Student: What surface does this antibody Fv cover on its target, a bacterial VapC family toxin from a type II toxin-antitoxin system?

The target sequence is: MRLLLDTHVALWAIADSKRLSKAARSMMTEADEVYVSAASVWEVAIKRTLGKIDLDAQTFASAVRDSGFMSLAISDKHAAGVQALPLHHADPFDRLLAAQAIAEPLRLLTADPQLEPYSELVVRV

The starting design is: VH: EVQLVESGGGLVQPGGSLRLSCAASGFTGTFYRYHWVRQAPGKGLEWVGLIKTGSGSTIYDPKFQDRATISADNSKNTAYLQMNSLRAEDTAVYYCARAPYRRILYWGQGTLVTVSS VL: DIQMTQSPSSLSASVGDRVTITCRASRDISNKLNWYQQKPGKAPKVLIYYANRLFEGVPSRFSGSGSGTDYTLTISSLQPEDFATYYCLQSYDSPYTFGQGTKVEIK

Computed backbone of the complex, before any changes:
């Protein structure tokens, strides 16, 4: 089972936060590989600039690697795939993560119920 | 700096047992696996098994299943290999290795086990 | 068990030579192949993981390629410190299995 983390799940995982559910921890422990997208690094950078998070984006990227997760680059196929998604919500980062999950394929772990309609590959945790 | 240090090697008689330790330092996170790999003198590398630190579940090469036990103490950041019913062909340097998922990236220096009468 | 066959078993080369070592799996291992260097009396150290990903701090003269069952380690310009034995490892399926090793000797 190959996983892609959404940005919040990735943040909780690197911080070993109690907000990371037991189901998410179990899936991540038993996975074949866990990915964190460059889209999540980009989202952290934007949130840092806006003062919404007190975490440097380069520090986040390093922590992702130190936690043993793989980095997932954004390809043209990923970016173009966004246009085929239904308009369930407006968050461009979540939409790109869903497109990446569909294209690879990967199971996308999220705590956000708004992502579930995008694909059967989305796993609410 | 990440570091793995094996201990517990030495001379053992045939039929004896040994318990090897692997002390890890400088690692963070809970999604790493410990591996045990051995190398007989002048020979190649041979995988013994692994333990997943998150769940404690283990996987072994079937050749060792009946006489090897891998365990971990996460509070001490230490993994163990128990080997029973030792024979001369078990003489090897035993390495501990640490892996995020399927990537064995970090190795200890090894500890020599000699099985001889 | 997946068998890993390395080739050649040994080779001698001069400083500056391009060296190629191959590893063949008995079945598809989906790029779950790592390359290790081991110097005499030392532990192995990783060069490449997942067929073609260079580990941090490893010199860029090392590269990996291949897919499916056939994988290659290349040293583009052999250096004196590259005298070692090289191993491949498949981590696709248990038990994990190593190739038998390739000894590289500097002329």
């Amino acid at each position: 089972m190959r996983l892609l983390l959404d940005t919040h799940v990735a943040l909780w995982a690197i911080a070993d936060s109690k907000r990371l559910s037991k189901a998410a921890r179990s899936m991540m422990t038993e996975a074949d590989e866990v990915y964190v997208s460059a889209a999540s690094v980009w989202e952290v950078a934007i949130k840092r600039t806006l003062g919404k998070i007190d975490l440097d984006a380069q520090t986040f990227a390093s922590a992702v690697r130190d936690s043993g997760f793989m980095s997932l680059a954004i390809s043209d196929k990923h970016a173009a795939g966004v246009q085929a998604l239904p308009l369930h919500h407006a968050d461009p980062f979540d939409r790109l993560l869903a497109a990446q999950a569909i294209a690879e394929p990967l199971r996308l772990l999220t705590a956000d119920p708004q992502l579930e309609p995008y694909s059967e590959l989305v796993v609410r945790v | 700096e990440v570091q793995l240090v094996e201990s517990g090697g030495g001379l053992v008689q045939p039929g004896g047992s040994l318990r090897l330790s692997c002390a890890a330092s400088g690692f963070t996170g809970t999604f790493y696996r410990y591996h045990w790999v051995r190398q007989a003198p002048g020979k190649g590398l041979e995988w013994v098994g692994l333990i997943k630190t998150g769940s404690g579940s283990t996987i072994y090469d079937p050749k060792f299943q009946d006489r090897a036990t891998i365990s971990a103490d996460n509070s001490k950041n230490t993994a163990y290999l128990q080997m029973n019913s030792l024979r001369a062909e078990d003489t090897a340097v035993y390495y501990c290795a640490r892996a995020p998922y399927r990537r064995i990236l970090y190795w200890g220096q090894g500890t020599l086990v000699t099985v001889s009468s | 068990d997946i068998q890993m066959t390395q080739s050649p078993s040994s080779l001698s080369a001069s400083v500056g030579d391009r060296v190629t070592i191959t590893c063949r799996a008995s079945r598809d291992i989906s790029n779950k192949l790592n390359w290790y260097q081991q110097k005499p009396g030392k532990a192995p150290k990783v060069l490449i993981y997942y067929a073609n990903r260079l580990f941090e701090g490893v010199p860029s003269r090392f590269s990996g390629s291949g897919s499916g069952t056939d994988y290659t380690l290349t040293i583009s310009s052999l250096q004196p410190e590259d005298f070692a034995t090289y191993y491949c490892l498949q981590s696709y399926d248990s038990p994990y299995t190593f190739g038998q090793g390739t000894k590289v000797e500097i002329k």

Tutor: It covers a patch of helix, loop and strand centred on target residues Met28 to Val34 and Asp66 to Met70, where acidic and hydrophobic side chains lie close together. All structures and outcomes here are computed rather than measured, with changes in binding reflecting how a structure prediction model scores each mutant's interface. Numbering is sequential along each chain, not by an antibody scheme.

Student: In CDR-L2, light-chain Tyr50 hydrogen-bonds to target Glu33 and rests against both it and Met70. What does Y50W do?

Tutor: It is predicted to weaken binding, so the starting design remains our baseline, the best so far. Tryptophan still touches both residues but lacks the hydrogen bond, suggesting that a larger ring does not make up for the hydroxyl.

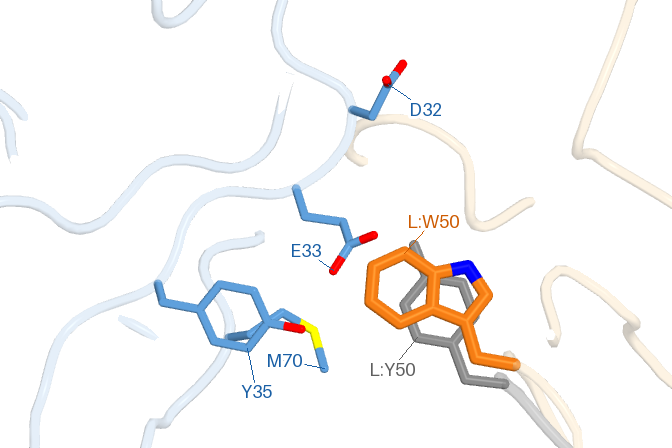
Light-chain Y50W is shown by target Glu33 and Met70, with the old side chain gray, the new one orange and target residues blue. Each close-up shows one of several predicted models, with close polar atoms joined by dashes; the text counts only contacts that most of the models share.

Student: Heavy-chain Tyr101 in CDR-H3 hydrogen-bonds to the target's Met28 backbone and contacts Ala31 through Val34, plus Phe69. How about Y101H?

Tutor: Predicted affinity is lower, and tyrosine stays. Histidine keeps the backbone bond but loses target Glu33 and Phe69. A few contacts appear elsewhere, while heavy-chain Arg33 and Ser55 lose hydrogen bonds. The smaller ring probably fills this site less well.

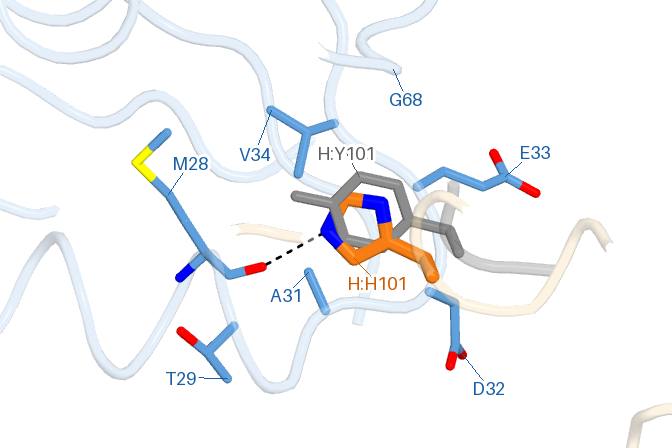
Heavy-chain Y101H is shown among target Met28, Ala31, Asp32, Glu33 and Val34.

Student: Next door, heavy-chain Pro100 lies against target Gly68. What happens with P100Y?

Tutor: This mutant is predicted to bind better and becomes the baseline. Tyrosine covers target Ser67 as well as Gly68 and hydrogen-bonds to the Asp66 backbone, which heavy-chain Tyr32 stops doing. Heavy-chain Thr30 and Phe31 also gain contacts with target Asp16 and Arg25, respectively. Glycine leaves its backbone exposed, which may suit a broad, flat ring.

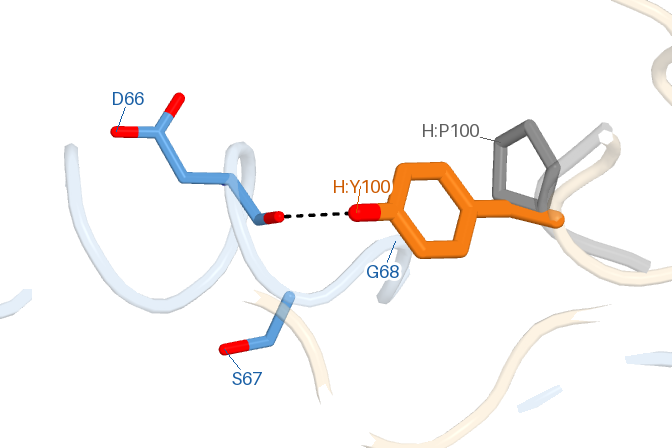
Heavy-chain P100Y appears beside target Asp66, Ser67 and Gly68.

Student: Heavy-chain Thr28 in CDR-H1 only grazes target Asp66. Does T28H change anything?

Tutor: It is predicted to be neutral and is not kept. Histidine settles against target Asp66, and light-chain Tyr50 gains a hydrogen bond to the target's Asp32 backbone, but these additions bring no evident benefit.

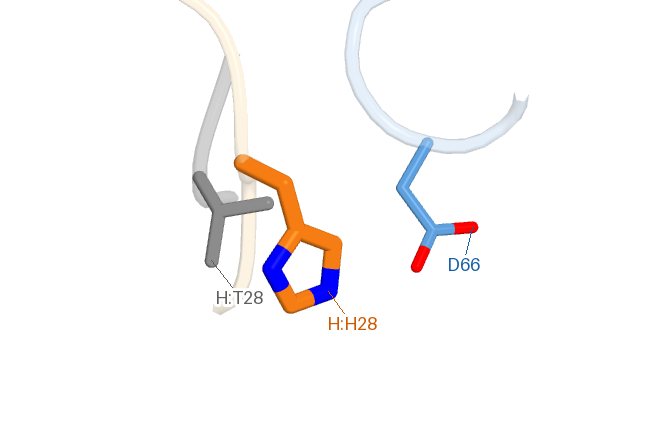
Heavy-chain T28H is drawn with target Asp66.

Student: In the same loop, heavy-chain Phe31 nestles among target Leu20, Arg25, Met28 and Phe69. What about F31P?

Tutor: Predicted affinity is far lower, so the baseline stands. The mutant cannot be placed reliably on the target, leaving no contacts to interpret. Proline probably leaves a largely hydrophobic patch uncovered, and it may also distort the loop.

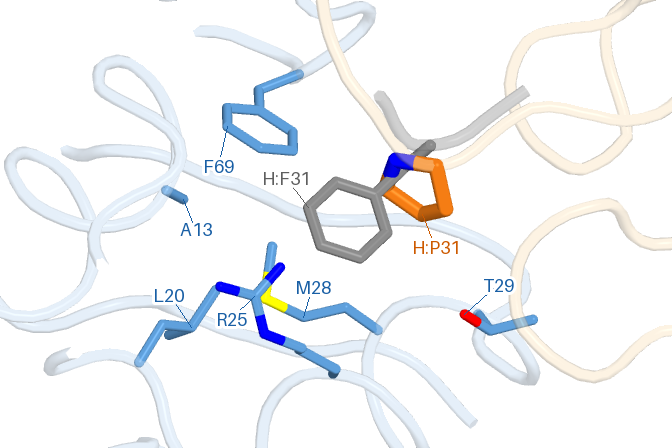
Heavy-chain F31P is shown with target Leu20, Arg25, Met28 and Phe69.

Student: In the current baseline, light-chain Tyr50 leans on target Glu33 and Met70. How does Y50I fare?

Tutor: It is inferior by the score and is dropped. Isoleucine reaches only target Met70, and light-chain Tyr49 loses its own contact with that residue. A branched aliphatic side chain seems to offer little to the acidic half of this site.

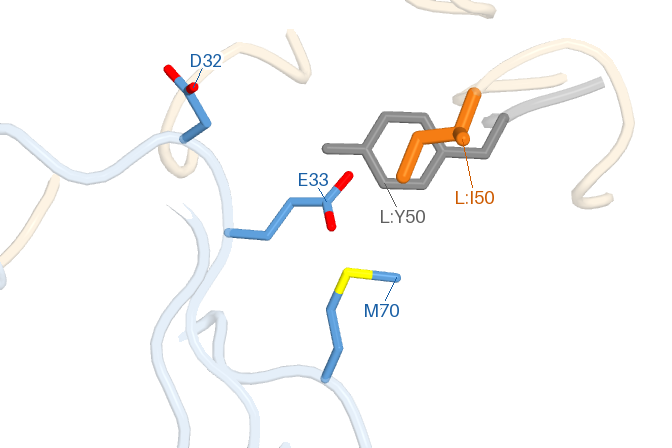
Light-chain Y50I appears near target Asp32, Glu33 and Met70.

Student: Heavy-chain Ser57 in CDR-H2 hydrogen-bonds to target Glu30. What follows from S57R?

Tutor: The mutation is predicted to strengthen binding and joins P100Y in the baseline. Arginine replaces the hydrogen bond with a salt bridge to the same glutamate. A positive charge is likely a better partner for that carboxylate than a neutral hydroxyl.

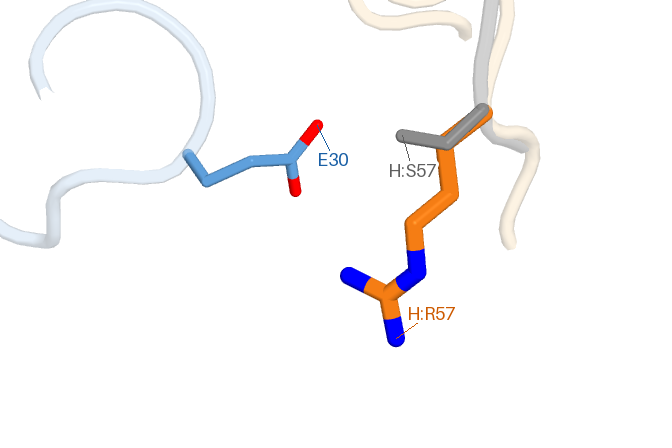
Heavy-chain S57R is drawn beside target Glu30.

Student: Nearby, heavy-chain Gly54 makes only glancing contact with target Thr29. And G54P?

Tutor: Predicted affinity is higher, so it is carried forward too. Proline sits against target Thr29, and heavy-chain Phe31 now reaches that threonine as well. The ring supplies a surface that glycine lacks, and it may steady CDR-H2 in a suitable shape.

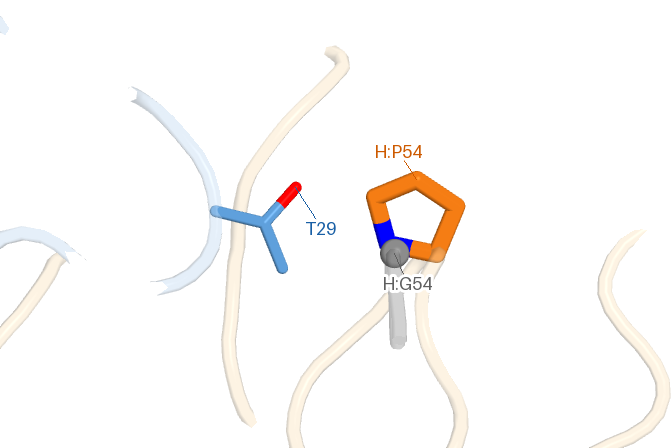
Heavy-chain G54P is shown next to target Thr29.

Student: Heavy-chain Thr30 in CDR-H1 just brushes target Ala13, Asp16 and Arg25. What does T30I do?

Tutor: Predicted binding is about the same, and threonine stays. Isoleucine makes contact with target Asp16, but a hydrocarbon against a charged side chain probably gains little.

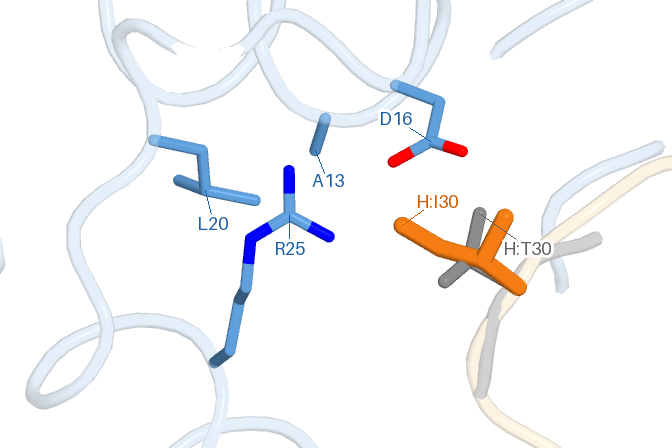
Heavy-chain T30I appears with target Ala13, Asp16, Leu20 and Arg25.

Student: Heavy-chain Phe31 now touches target Leu20, Arg25, Met28, Thr29 and Phe69. What is the result of F31D?

Tutor: It is predicted to be strongly deleterious and is discarded. As with proline, no dependable bound arrangement emerges. Aspartate could in principle pair with target Arg25, but both replacements point to a need for a large nonpolar side chain here.

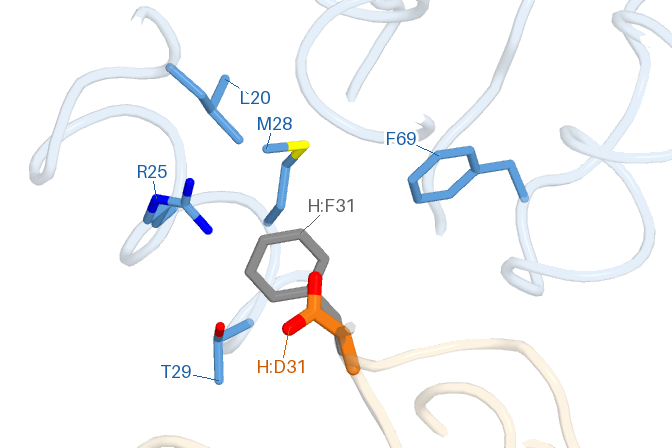
Heavy-chain F31D is drawn among target Leu20, Arg25, Met28, Thr29 and Phe69.

Student: Heavy-chain Tyr100 bonds to the target's Asp66 backbone and covers Ser67 and Gly68. What if Y100P restores the original residue?

Tutor: That mutant is predicted to bind far worse, so tyrosine remains. Proline touches only target Gly68, although heavy-chain Tyr101 and Arg102 add contacts with target Phe69 and Asp32, respectively. Tyrosine's reach apparently still matters after the CDR-H2 changes.

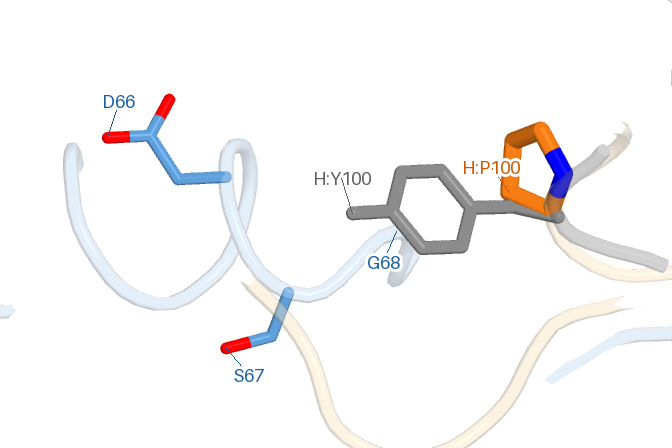
Heavy-chain Y100P is shown by target Asp66, Ser67 and Gly68.

Student: Heavy-chain Gly29 in CDR-H1 scarcely meets target Asp66 and Ser67. How about G29T?

Tutor: It is predicted to weaken binding and is left out. Threonine lies against target Ser67, so the contacts do not explain the loss. Perhaps the loop needs a backbone shape that glycine adopts more easily.

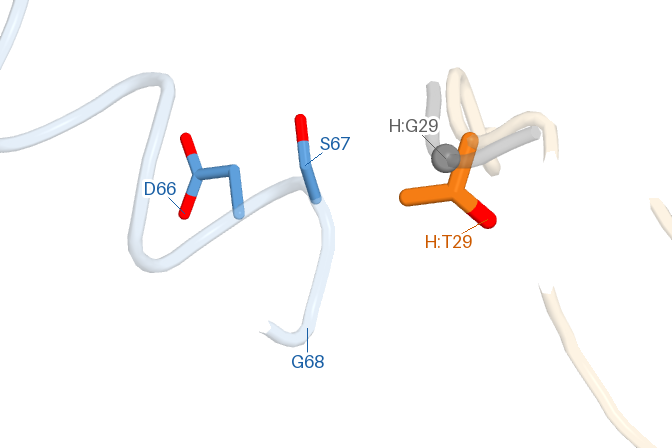
Heavy-chain G29T appears alongside target Asp66, Ser67 and Gly68.

Student: In this baseline, light-chain Tyr50 has its hydrogen bond to target Glu33 and touches both Glu33 and Met70. What does Y50N give?

Tutor: Lower predicted affinity, leaving the baseline unchanged. Asparagine hardly reaches either residue, and among other shifts, heavy-chain Tyr101 loses its bond to the target's Met28 backbone. Taken with tryptophan and isoleucine, this suggests that the site prefers tyrosine's combination of length, ring and polar tip.

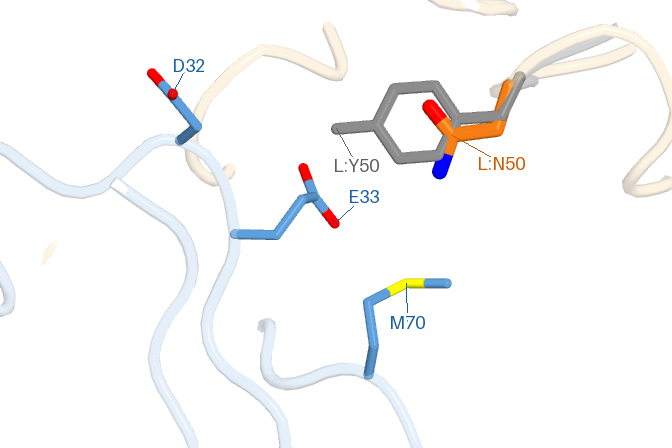
Light-chain Y50N is drawn with target Asp32, Glu33 and Met70.

Student: Back at heavy-chain Tyr100, with its bond to the target's Asp66 backbone and its contacts with Ser67 and Gly68, what about Y100Q?

Tutor: It is far inferior by the score and is not adopted. Glutamine preserves the backbone bond and the target Gly68 contact but loses Ser67. Other contacts rearrange, with light-chain Lys32 replacing heavy-chain Arg103 in a salt bridge to target Glu33. The hydrogen bond alone thus seems insufficient, and the ring probably supplies much of tyrosine's advantage.

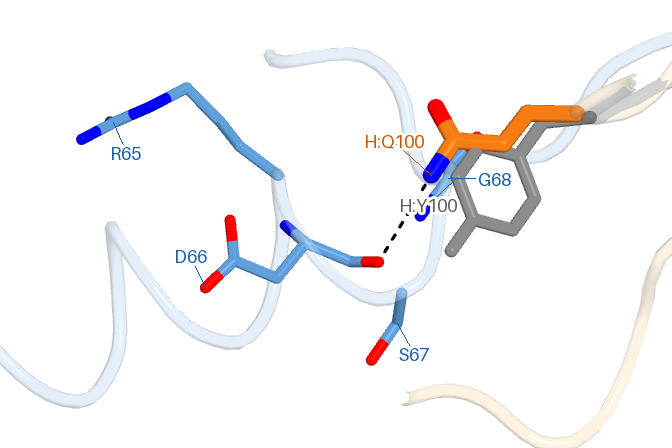
Heavy-chain Y100Q is shown near target Arg65, Asp66, Ser67 and Gly68.

Student: Heavy-chain Arg103 in CDR-H3 forms that salt bridge to target Glu33, hydrogen-bonds to the Gly68 backbone and lies against Met70. What happens with R103A?

Tutor: It is predicted to weaken binding greatly, so arginine stays. Alanine has no consistent contact with the target, and heavy-chain Ser55 and Tyr101 lose hydrogen bonds. Light-chain Lys32 picks up target Glu33, apparently without compensating. Arginine likely matters because it links both main stretches of the target surface.

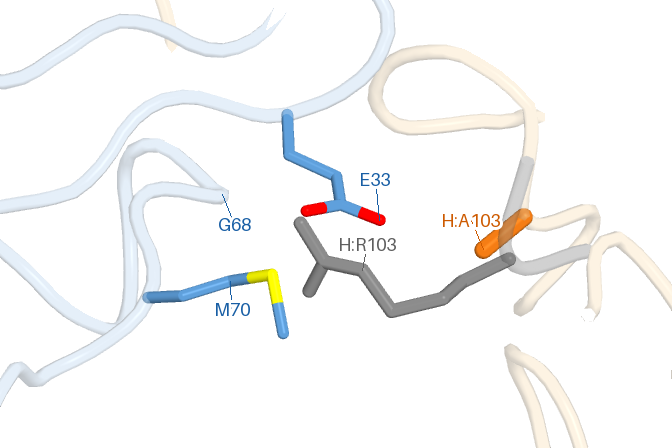
Heavy-chain R103A appears with target Glu33, Gly68 and Met70.

Student: Light-chain Arg53 in CDR-L2 also touches target Met70. How does R53Q compare?

Tutor: Predicted affinity is essentially unchanged, and the baseline holds. Glutamine makes no lasting target contact, so this arginine's contribution looks dispensable, perhaps because other binder residues already surround the methionine.

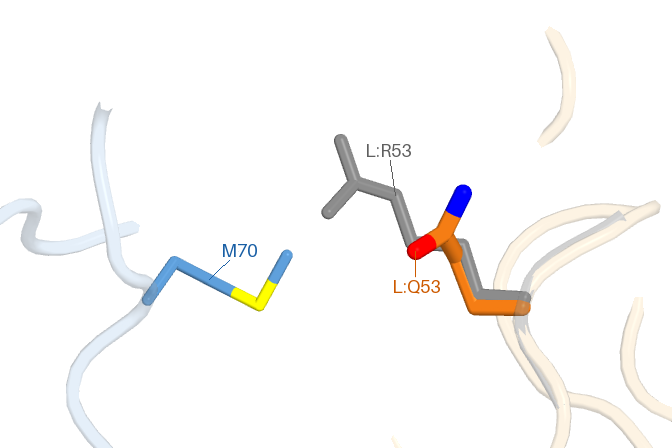
Light-chain R53Q is drawn beside target Met70.

Student: And heavy-chain R103W, at the arginine that engages target Glu33, Gly68 and Met70?

Tutor: The mutant is predicted to bind much worse and is set aside. Tryptophan touches target Glu33 and Met70 but makes neither the salt bridge nor the backbone bond. Heavy-chain Arg102 and light-chain Lys32 pair with target Glu33 instead, while light-chain Tyr50 loses hold of it. Bulk seems no substitute for arginine's charge and hydrogen bonding at this exact spot.

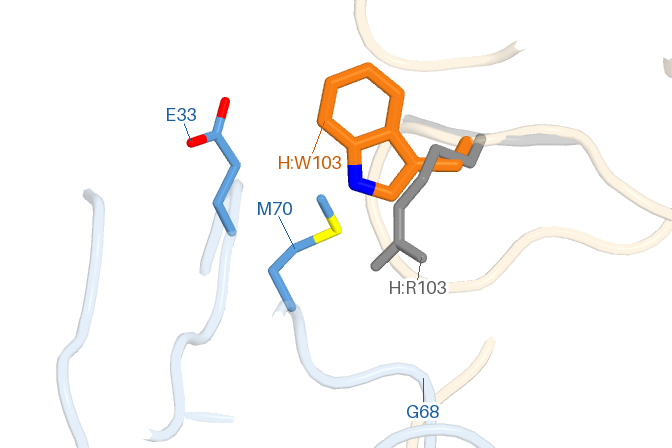
Heavy-chain R103W is shown among target Glu33, Gly68 and Met70.

Student: Which design comes out best overall?

Tutor: The one carrying heavy-chain G54P, S57R and P100Y. Its predicted affinity is far higher than the starting design's, and its interface is modelled with confidence, including a salt bridge from light-chain Glu56 to target Arg65.

Its sequence is: VH: EVQLVESGGGLVQPGGSLRLSCAASGFTGTFYRYHWVRQAPGKGLEWVGLIKTPSGRTIYDPKFQDRATISADNSKNTAYLQMNSLRAEDTAVYYCARAYYRRILYWGQGTLVTVSS VL: DIQMTQSPSSLSASVGDRVTITCRASRDISNKLNWYQQKPGKAPKVLIYYANRLFEGVPSRFSGSGSGTDYTLTISSLQPEDFATYYCLQSYDSPYTFGQGTKVEIK

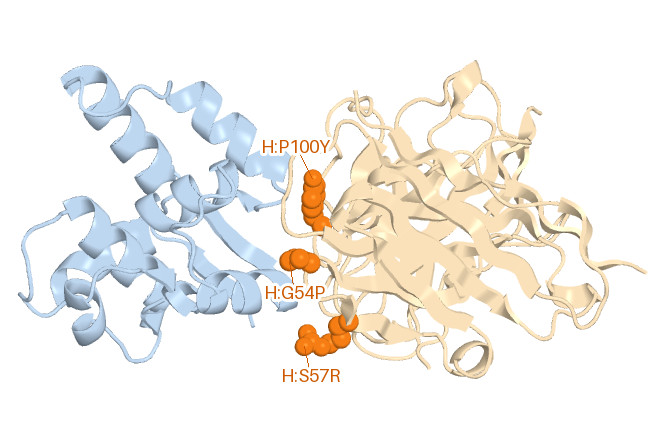
The whole final complex shows the target in pale blue and the binder in pale orange, with the heavy-chain G54P, S57R and P100Y side chains as orange spheres.

Student: So what does this target want from a binder?

Tutor: The predictions favor aromatic rings across the interface: heavy-chain Phe31 on the target's Leu20, Met28 and Phe69 patch, heavy-chain Tyr100 over target Ser67 and Gly68, heavy-chain Tyr101 along target Ala31 to Val34, and light-chain Tyr50 against target Glu33 and Met70. They also favor positive charges facing the acids, with heavy-chain Arg103 at target Glu33 and heavy-chain Arg57 at target Glu30, plus a compact heavy-chain Pro54 against target Thr29.

They argue against trading those rings for smaller side chains, putting tryptophan at light-chain position 50 or heavy-chain position 103, trimming heavy-chain Arg103 to alanine, or replacing heavy-chain Gly29 with threonine. Heavy-chain positions 28 and 30 and light-chain position 53 tolerate the mutations tried there without predicted gain, so an added contact appears to help only when its chemistry and placement suit the target.